Q: The target is a bacterial DUF1476 domain-containing protein: MSSMRDRQEGFEKKYAMDEETKFKAMARRNKLLGLWAAEKLGKSGADADAYAKEVVRADFEEAGDEDVFRKVRGDFDAAGVAQTDIQIRGAMAELLITAVEQIKTS

The starting binder is a nanobody, numbered sequentially along its chain: EVQLVESGGGLVQPGGSLTLSCAASGFRFELSQMAWYRQAPGKKRELVAGVKTEYETIYMDSVKGRFTISRDNAKNSVYLQMNSLRAEDTAVYYCAARGYKTGATRYWGQGTLVTVSS

Structure prediction before any mutation:
Amino acid sequence: MSSMRDRQEGFEKKYAMDEETKFKAMARRNKLLGLWAAEKLGKSGADADAYAKEVVRADFEEAGDEDVFRKVRGDFDAAGVAQTDIQIRGAMAELLITAVEQIKTS
Amino acid sequence: EVQLVESGGGLVQPGGSLTLSCAASGFRFELSQMAWYRQAPGKKRELVAGVKTEYETIYMDSVKGRFTISRDNAKNSVYLQMNSLRAEDTAVYYCAARGYKTGATRYWGQGTLVTVSS
Repeated sequence: MSSMRDRQEGFEKKYAMDEETKFKAMARRNKLLGLWAAEKLGKSGADADAYAKEVVRADFEEAGDEDVFRKVRGDFDAAGVAQTDIQIRGAMAELLITAVEQIKTS
Repeated sequence: EVQLVESGGGLVQPGGSLTLSCAASGFRFELSQMAWYRQAPGKKRELVAGVKTEYETIYMDSVKGRFTISRDNAKNSVYLQMNSLRAEDTAVYYCAARGYKTGATRYWGQGTLVTVSS
């Protein structure tokens, strides 16, 4: 059932592909969310790319969706962008689906 | 047992280059975000560069364009290519790993010293 690698690392081998897809999709989703939010903030080109990296950086400090949500929420509040919490979380969900599709076709 | 072993540090002239390596074991490397931190004497440890996938990288502003982080999942290794080194890059450089799940423990290597001096 489990490989030596899975046993030594404390992970089940059969979860590697599902968890690997989750890991890759979450990472890609955070970049896509940053670009989406940059557009709402009126950013383009290099400025949009720079903002997307700020969103990705938020996730490096703490794992999970809440840090990236708080980053985008705070930036929208500071800029007066009229996106609601529901709209932001909706974008996060839709972009996760997009990210999964992109990982599967790569 | 989680192990992160840095290598590649040393003494280098300003403008020079070094490649740091970090060999990892004891965890699912392919499911972990990897990073390099550094700490100069009397300073707080700071994030230098991070990588989740080979296309999902971040850098602190002062190293952008000079440093490149990369990972090789087949070798369970992460690298930091440091070019155009400056005296202010002098520090102990630490490899760090953390899983992607909420609450995952961050693990640290013992560090490798980089000294940039004439």

A: All structures and outcomes here are computed predictions, not measurements, and real binding may differ.

Q: The first trial is Arg28Met/Gln33Tyr, in CDR1. Binder Arg28 has no steady contact, while Gln33 rests against target Phe60 and hydrogen-bonds to its backbone. Will the pair let the binder engage more strongly?

A: No, it is predicted to engage less strongly, so the starting design remains the incumbent. The variant has no reliable modelled placement, leaving no contacts to interpret and neither substitution singled out.

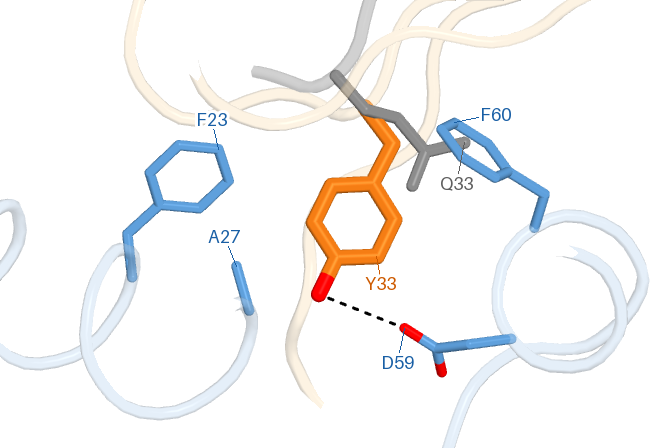
Gln33Tyr, with the old side chain gray, the new one orange, and target Phe23, Ala27, Asp59 and Phe60 blue. Dashes in these pictures mark polar contacts in a single prediction; the text counts only contacts that most of the models share.

Q: Binder Leu31 touches target Glu19 and Glu20, and Lys101 in CDR3 forms a salt bridge with that Glu19. How does Leu31Asn/Lys101Arg affect the favourability of binding?

A: Predicted favourability goes down, and the pair is dropped. Arginine keeps the charge and asparagine replaces a nonpolar group with an amide, but the complex is too uncertain to show which matters.

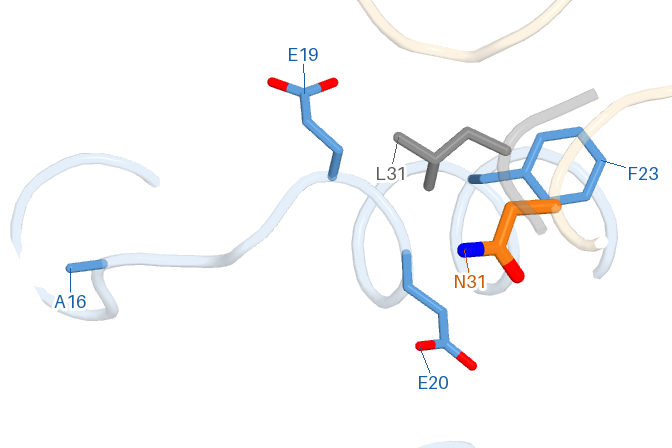
Leu31Asn with target Ala16, Glu19, Glu20 and Phe23.

Q: In CDR2, binder Glu56 lies against target Ala27. Does Glu56Leu damage binding?

A: It doesn't; predicted binding improves, making this the incumbent. Leu56 still meets target Ala27, and binder Thr102 gains a contact with target Gly64. An alanine methyl group offers a carboxylate nothing to pair with, so a hydrophobic neighbour probably suits it better.

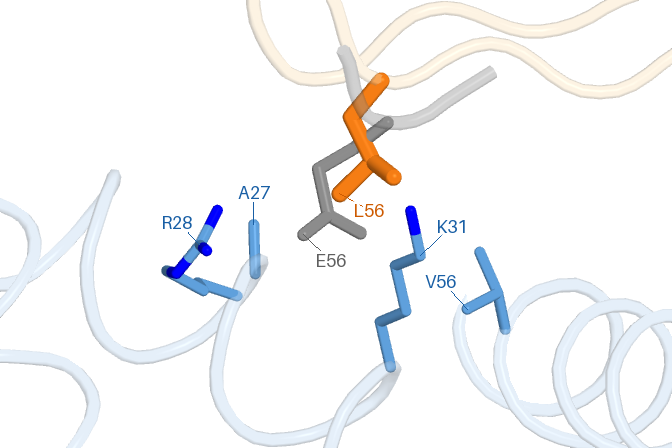
Glu56Leu with target Ala27, Arg28, Lys31 and Val56.

Q: Imagine changing the incumbent only by Gln33Lys, replacing the amide that bonds to the backbone of target Phe60. How would affinity compare?

A: Expected affinity is lower, so Gln33 stays. No dependable binding arrangement emerges. A longer, charged side chain may fit poorly where the neutral amide meets the aromatic residue.

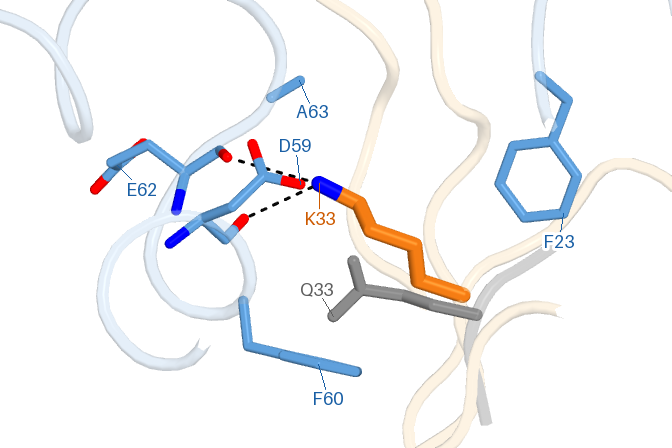
Gln33Lys with target Phe23, Asp59, Phe60, Glu62 and Ala63.

Q: Leu31Ala shortens the binder side chain lying against target Glu19 and Glu20. Where does it land relative to the incumbent?

A: Above it in the predictions, and it is carried forward. Ala31 keeps the contact with target Glu19, binder Glu30 reaches target Glu20, and binder Gln33 and Lys52 settle against target Phe23. The binder loses its Thr102 contact and a hydrogen bond from Arg98 to the target's Glu61 backbone. Removing hydrophobic bulk beside two acids may let the neighbouring residues seat better.

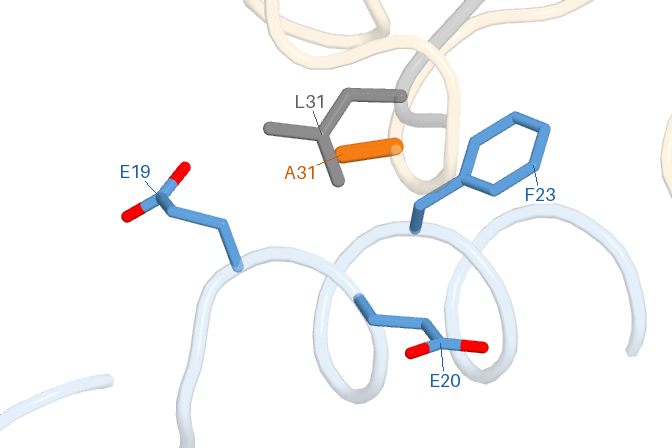
Leu31Ala with target Glu19, Glu20 and Phe23.

Q: Binder Gln33 now touches target Phe23 and Phe60, and keeps its backbone hydrogen bond. Is Gln33Arg bad news for binding?

A: Yes, predicted binding suffers badly, and the incumbent stands. The binder cannot be placed with confidence. Tyrosine, lysine and arginine at this position all appear in losing designs, suggesting little tolerance for anything larger than glutamine.

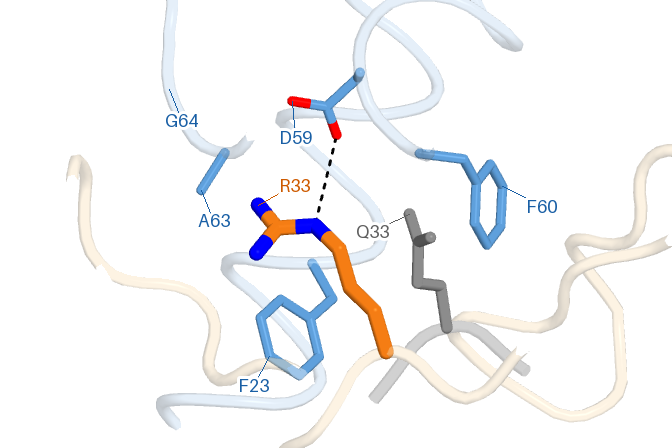
Gln33Arg with target Phe23, Asp59, Phe60, Ala63 and Gly64.

Q: In CDR2, Lys52 forms a salt bridge with target Asp59 and touches target Phe23, Ala27, Val56 and Phe60. Binder Ile58 meets target Arg57 and Phe60. Will Lys52Thr/Ile58Val strengthen engagement?

A: Yes, modelled engagement is stronger, and both join the incumbent. Thr52 gives up the salt bridge and touches only target Phe60, while Val58 adds target Lys53 and Val56. Binder Arg28 now pairs with target Glu20, and binder Tyr37 replaces Gln33 in bonding to the Phe60 backbone. The smaller side chains seem to permit a snugger fit, though their contributions cannot be separated.

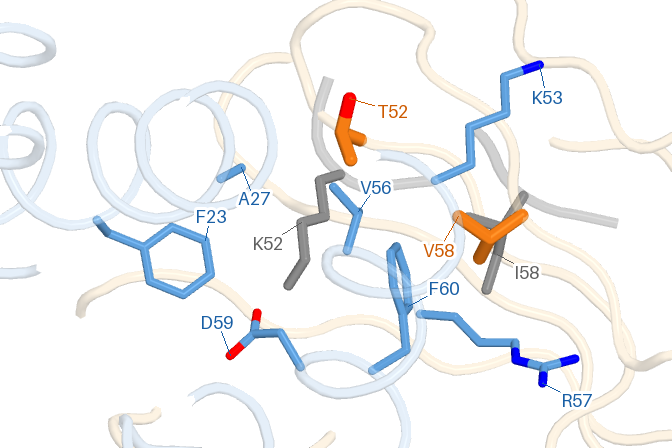
Lys52Thr/Ile58Val with target Phe23, Ala27, Lys53, Val56, Arg57, Asp59 and Phe60.

Q: Binder Arg28 has that salt bridge to target Glu20, and binder Tyr59 hydrogen-bonds through its backbone to target Arg57. What does Arg28Ser/Tyr59Arg do to the favourability of binding?

A: It goes down in the prediction, so neither is kept. Ser28 only grazes target Glu20. Arg59 retains the backbone bond, but binder Lys64 loses its salt bridge to target Glu54. The lost charge pairs are a plausible cause.

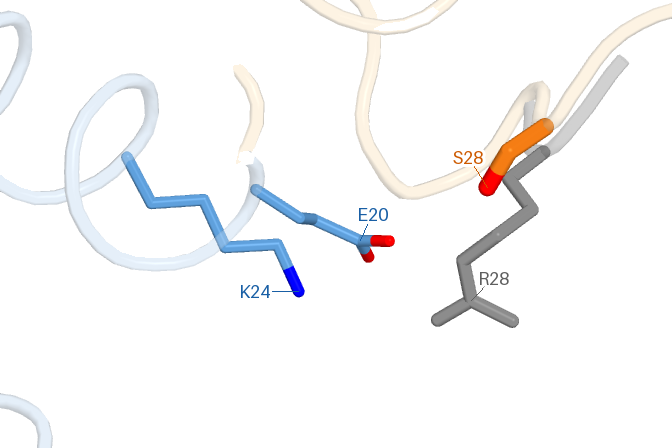
Arg28Ser with target Glu20 and Lys24.

Q: Binder Val51 only brushes target Phe60, while Thr52 rests against it. Does Val51Leu/Thr52Ile damage binding?

A: It does; predicted binding suffers greatly, and the pair is discarded. Leu51 remains peripheral, while Ile52 reaches target Ala27 and Val56 as well as Phe60. However, binder Leu47 loses target Glu61, binder Leu56 loses target Lys53, and the salt bridge from binder Glu54 to target Arg28 breaks. Added bulk may shift the surrounding surface out of register.

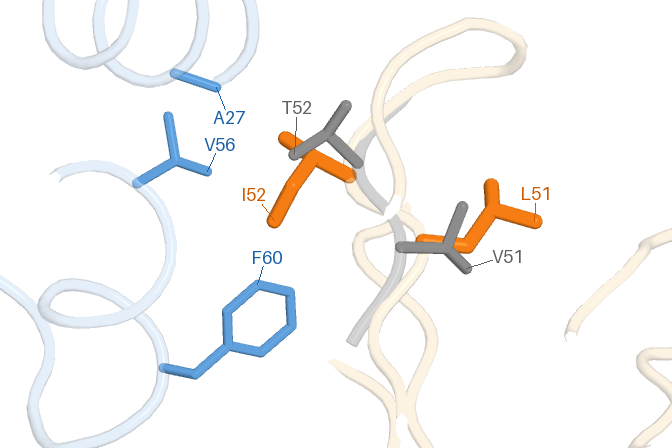
Val51Leu/Thr52Ile with target Ala27, Val56 and Phe60.

Q: Met34 in CDR1 hardly reaches target Phe60, and binder Leu56 now lies against target Lys31, Lys53 and Val56. How would affinity compare with Met34Phe/Leu56Ile?

A: Computed affinity is roughly unchanged, and the incumbent stays. Phe34 is just as marginal. Ile56 loses target Lys53, while binder Thr53 gains target Phe23 and Lys24. Position 56 appears to accept either aliphatic isomer.

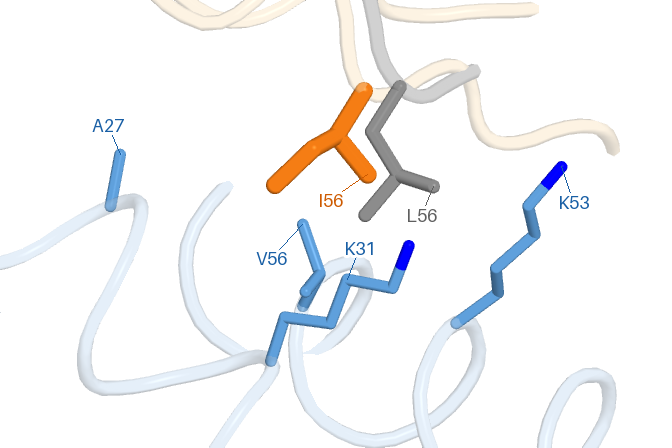
Leu56Ile with target Ala27, Lys31, Lys53 and Val56.

Q: In CDR3, Arg98 holds target Asp59 by a salt bridge and a hydrogen bond to its backbone, and touches target Ala63. Binder Gly99 skims target Phe23. Where does Arg98Ile/Gly99Ile land?

A: Below the incumbent, by prediction, so it is set aside. Ile98 meets target Phe23 and Phe60, and Ile99 finds no steady partner. The new hydrophobic contacts probably fail to repay the loss of arginine's polar bonds, though Ile99 could also contribute.

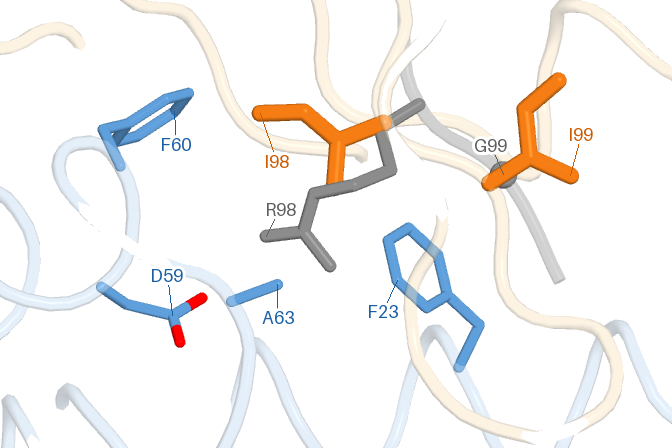
Arg98Ile/Gly99Ile with target Phe23, Asp59, Phe60 and Ala63.

Q: Binder Glu54 lies against target Arg28 and forms a salt bridge with it, while binder Gly99 remains at the fringe of target Phe23. Is Glu54Asp/Gly99Thr bad news?

A: No, predicted binding rises, and this becomes the incumbent. Asp54 keeps the salt bridge with less packing, Thr99 scarcely meets the target, and binder Arg98 loses its salt bridge to target Asp59. These contacts do not explain the gain.

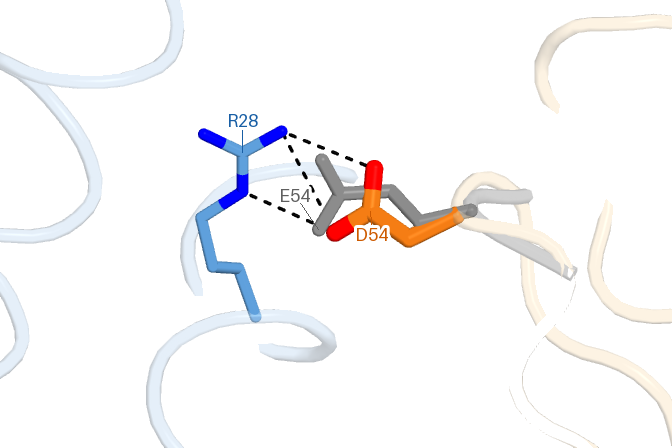
Glu54Asp with target Arg28.

Q: Binder Gly50 just grazes target Phe60, and Thr52 sits against it. Will Gly50Leu/Thr52Trp let the binder engage more strongly?

A: No, far less strongly in the model, and both are rejected. Leu50 contacts target Phe60, while Trp52 meets target Ala27 and Val56 instead. Despite some gains elsewhere, binder Val58 loses target Val56 and Phe60, and binder Tyr37 loses its hydrogen bond. The large side chains likely crowd the space that receives Phe60.

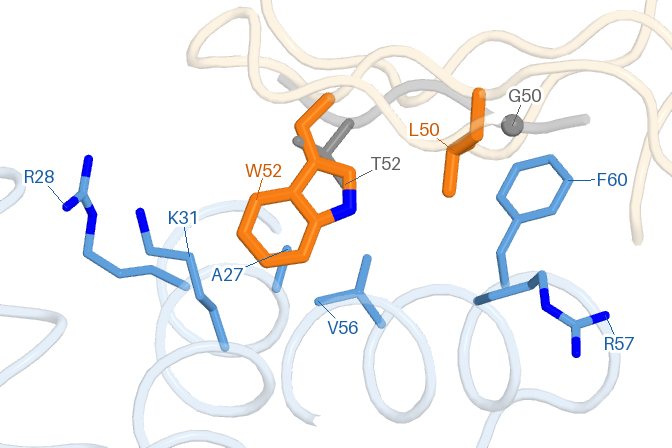
Gly50Leu/Thr52Trp with target Ala27, Arg28, Lys31, Val56, Arg57 and Phe60.

Q: Binder Leu56 touches target Lys31, Lys53 and Val56. Binder Arg98 touches target Phe23 and Ala63 and bonds to the target's Asp59 backbone. How does Leu56Ile/Arg98Ile affect favourability?

A: It is computed to go down, leaving the incumbent in place. Ile56 again loses target Lys53, and Ile98 meets target Phe23 and Phe60 without the hydrogen bond. Since Leu56Ile is tolerated alongside Met34Phe and Arg98Ile appears in both losing pairs, removing the arginine is the likelier cause.

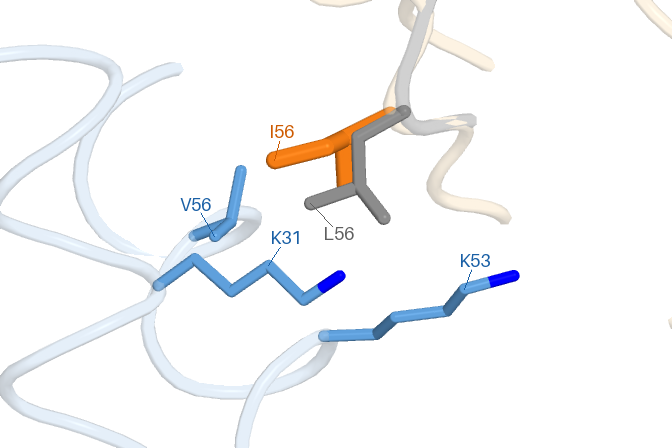
Leu56Ile with target Lys31, Lys53 and Val56.

Q: Binder Ala31 now contacts target Glu20, and binder Thr53 contacts target Lys24. Does Ala31Arg/Thr53Arg damage binding?

A: It does; modelled binding falls sharply, and neither is adopted. Arg31 forms a salt bridge with target Glu20, but binder Arg28 loses its own. Arg53 puts a positive charge beside target Lys24. The pair seems merely to swap one salt bridge for another while adding repulsion.

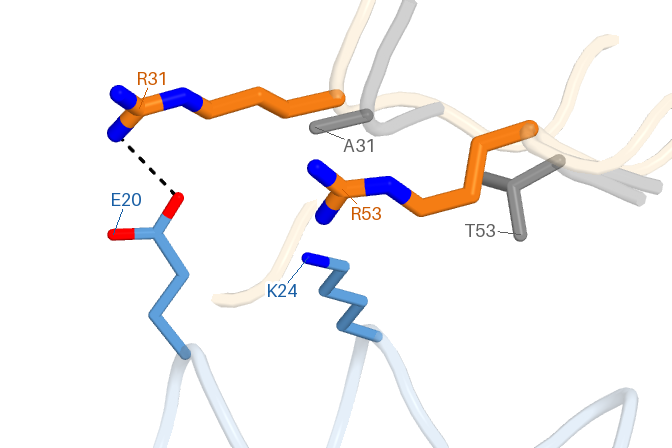
Ala31Arg/Thr53Arg with target Glu20 and Lys24.

Q: Suppose the only substitution is Thr53Gln, at that same contact with target Lys24. How would affinity compare?

A: Predicted affinity is comparable, so the incumbent is retained. Gln53 keeps the contact and adds a hydrogen bond to the backbone of target Lys24. That bond may only offset the cost of ordering and desolvating a longer side chain.

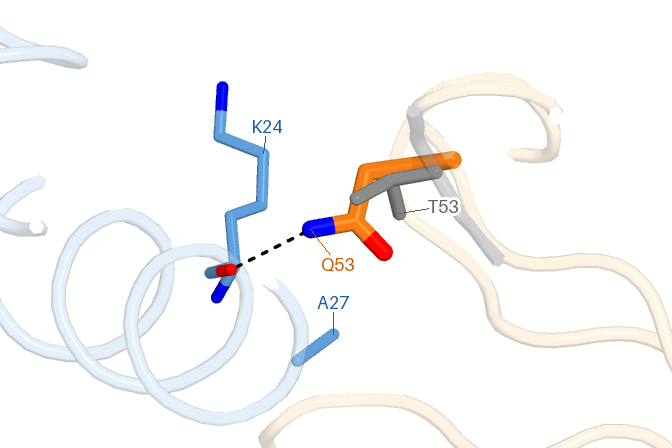
Thr53Gln with target Lys24 and Ala27.

Q: Binder Arg28 pairs with target Glu20 near target Lys24, and binder Val58 nestles among target Lys53, Val56, Arg57 and Phe60. Where does Arg28Lys/Val58Glu land?

A: Far below the incumbent in the predictions, and it is dropped. Lys28 preserves the salt bridge, but Glu58 loses target Val56. Binder Leu56 also loses target Lys53, and binder Lys64 its bridge to target Glu54. A carboxylate in a largely hydrophobic contact is the probable problem, despite the basic residues nearby, although it is not tested alone.

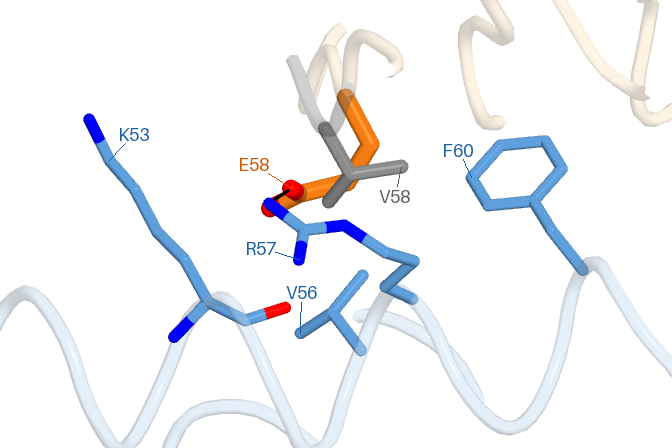
Val58Glu with target Lys53, Val56, Arg57 and Phe60.

Q: Binder Thr53 touches target Lys24, and binder Asp54 pairs with target Arg28. Is Thr53Gln/Asp54Glu bad news for binding?

A: No, binding is expected to rise, and the pair enters the incumbent. Gln53 lies against target Phe23 and Lys24. Glu54 keeps the salt bridge and also reaches target Lys24, while binder Tyr100 gains target Ala16. Since Thr53Gln alone is neutral, the restored glutamate's longer reach probably helps, at least beside Gln53.

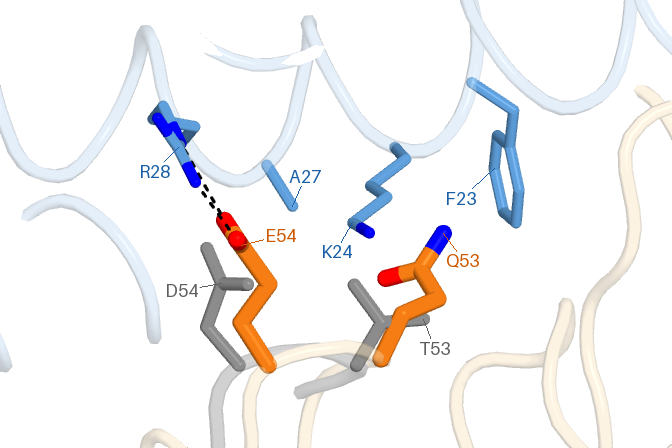
Thr53Gln/Asp54Glu with target Phe23, Lys24, Ala27 and Arg28.

Q: Arg106 in CDR3 hydrogen-bonds to the backbones of target Phe60 and Glu61. Will Arg106Gln make the binder engage more strongly?

A: No, about as strongly by prediction, so Arg106 stays. Gln106 has no lasting contact, but binder Arg98 now touches target Phe60 and bonds to its backbone, which may compensate.

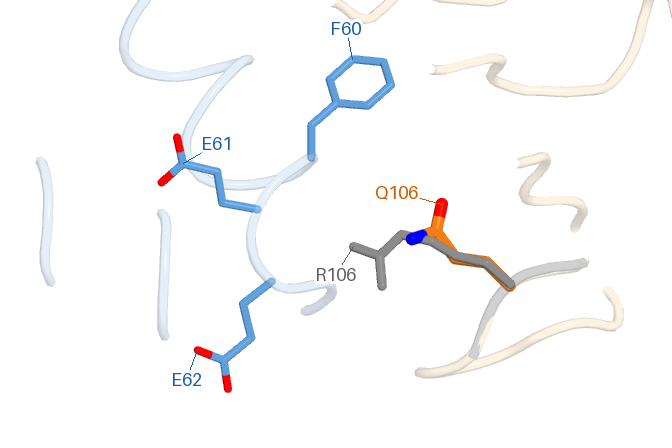
Arg106Gln with target Phe60, Glu61 and Glu62.

Q: Which design comes out best overall?

A: The incumbent carrying Leu31Ala/Lys52Thr/Thr53Gln/Glu56Leu/Ile58Val/Gly99Thr. It is predicted to bind far better than the starting design, with a confidently modelled interface.

Its sequence is: EVQLVESGGGLVQPGGSLTLSCAASGFRFEASQMAWYRQAPGKKRELVAGVTQEYLTVYMDSVKGRFTISRDNAKNSVYLQMNSLRAEDTAVYYCAARTYKTGATRYWGQGTLVTVSS

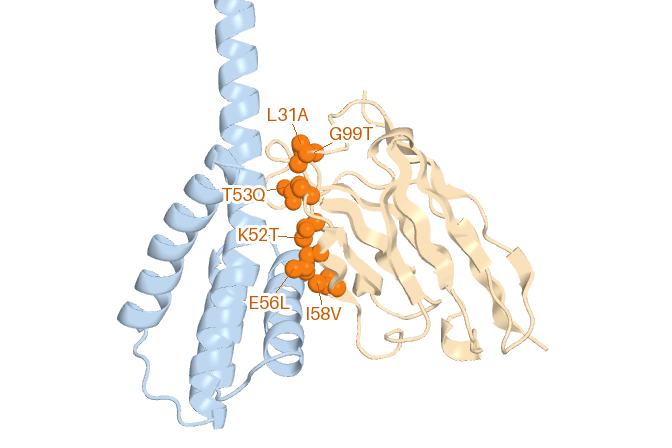
The whole final complex, with the target pale blue, the binder pale orange and side chains that differ from the start as orange spheres.

Q: What does this target want from a binder?

A: The predictions favour a close fit around target Phe60, supplied by binder Gln33, Ala35, Leu47, Thr52 and Val58, with Tyr37 bonding to its backbone. They favour compact side chains at binder positions 31, 50, 52 and 58, and an aliphatic one at 56, facing target Val56 and the nearby lysines. Binder Gln53 and Tyr100 help cover target Phe23.

Around that core, the preferred designs match charges: binder Arg28 with target Glu20, binder Glu54 with target Arg28, binder Lys64 with target Glu54, and binder Arg98 with target Asp59. Binder Arg106 appears more dispensable.

The predictions disfavour larger replacements for binder Gln33. Judging from paired substitutions, they also disfavour bulk at binder positions 50 to 52, an acid at 58, arginines at 31 and 53, and losing the positive charge at 28 or 98. A new contact seems worth little when making it displaces those already in place.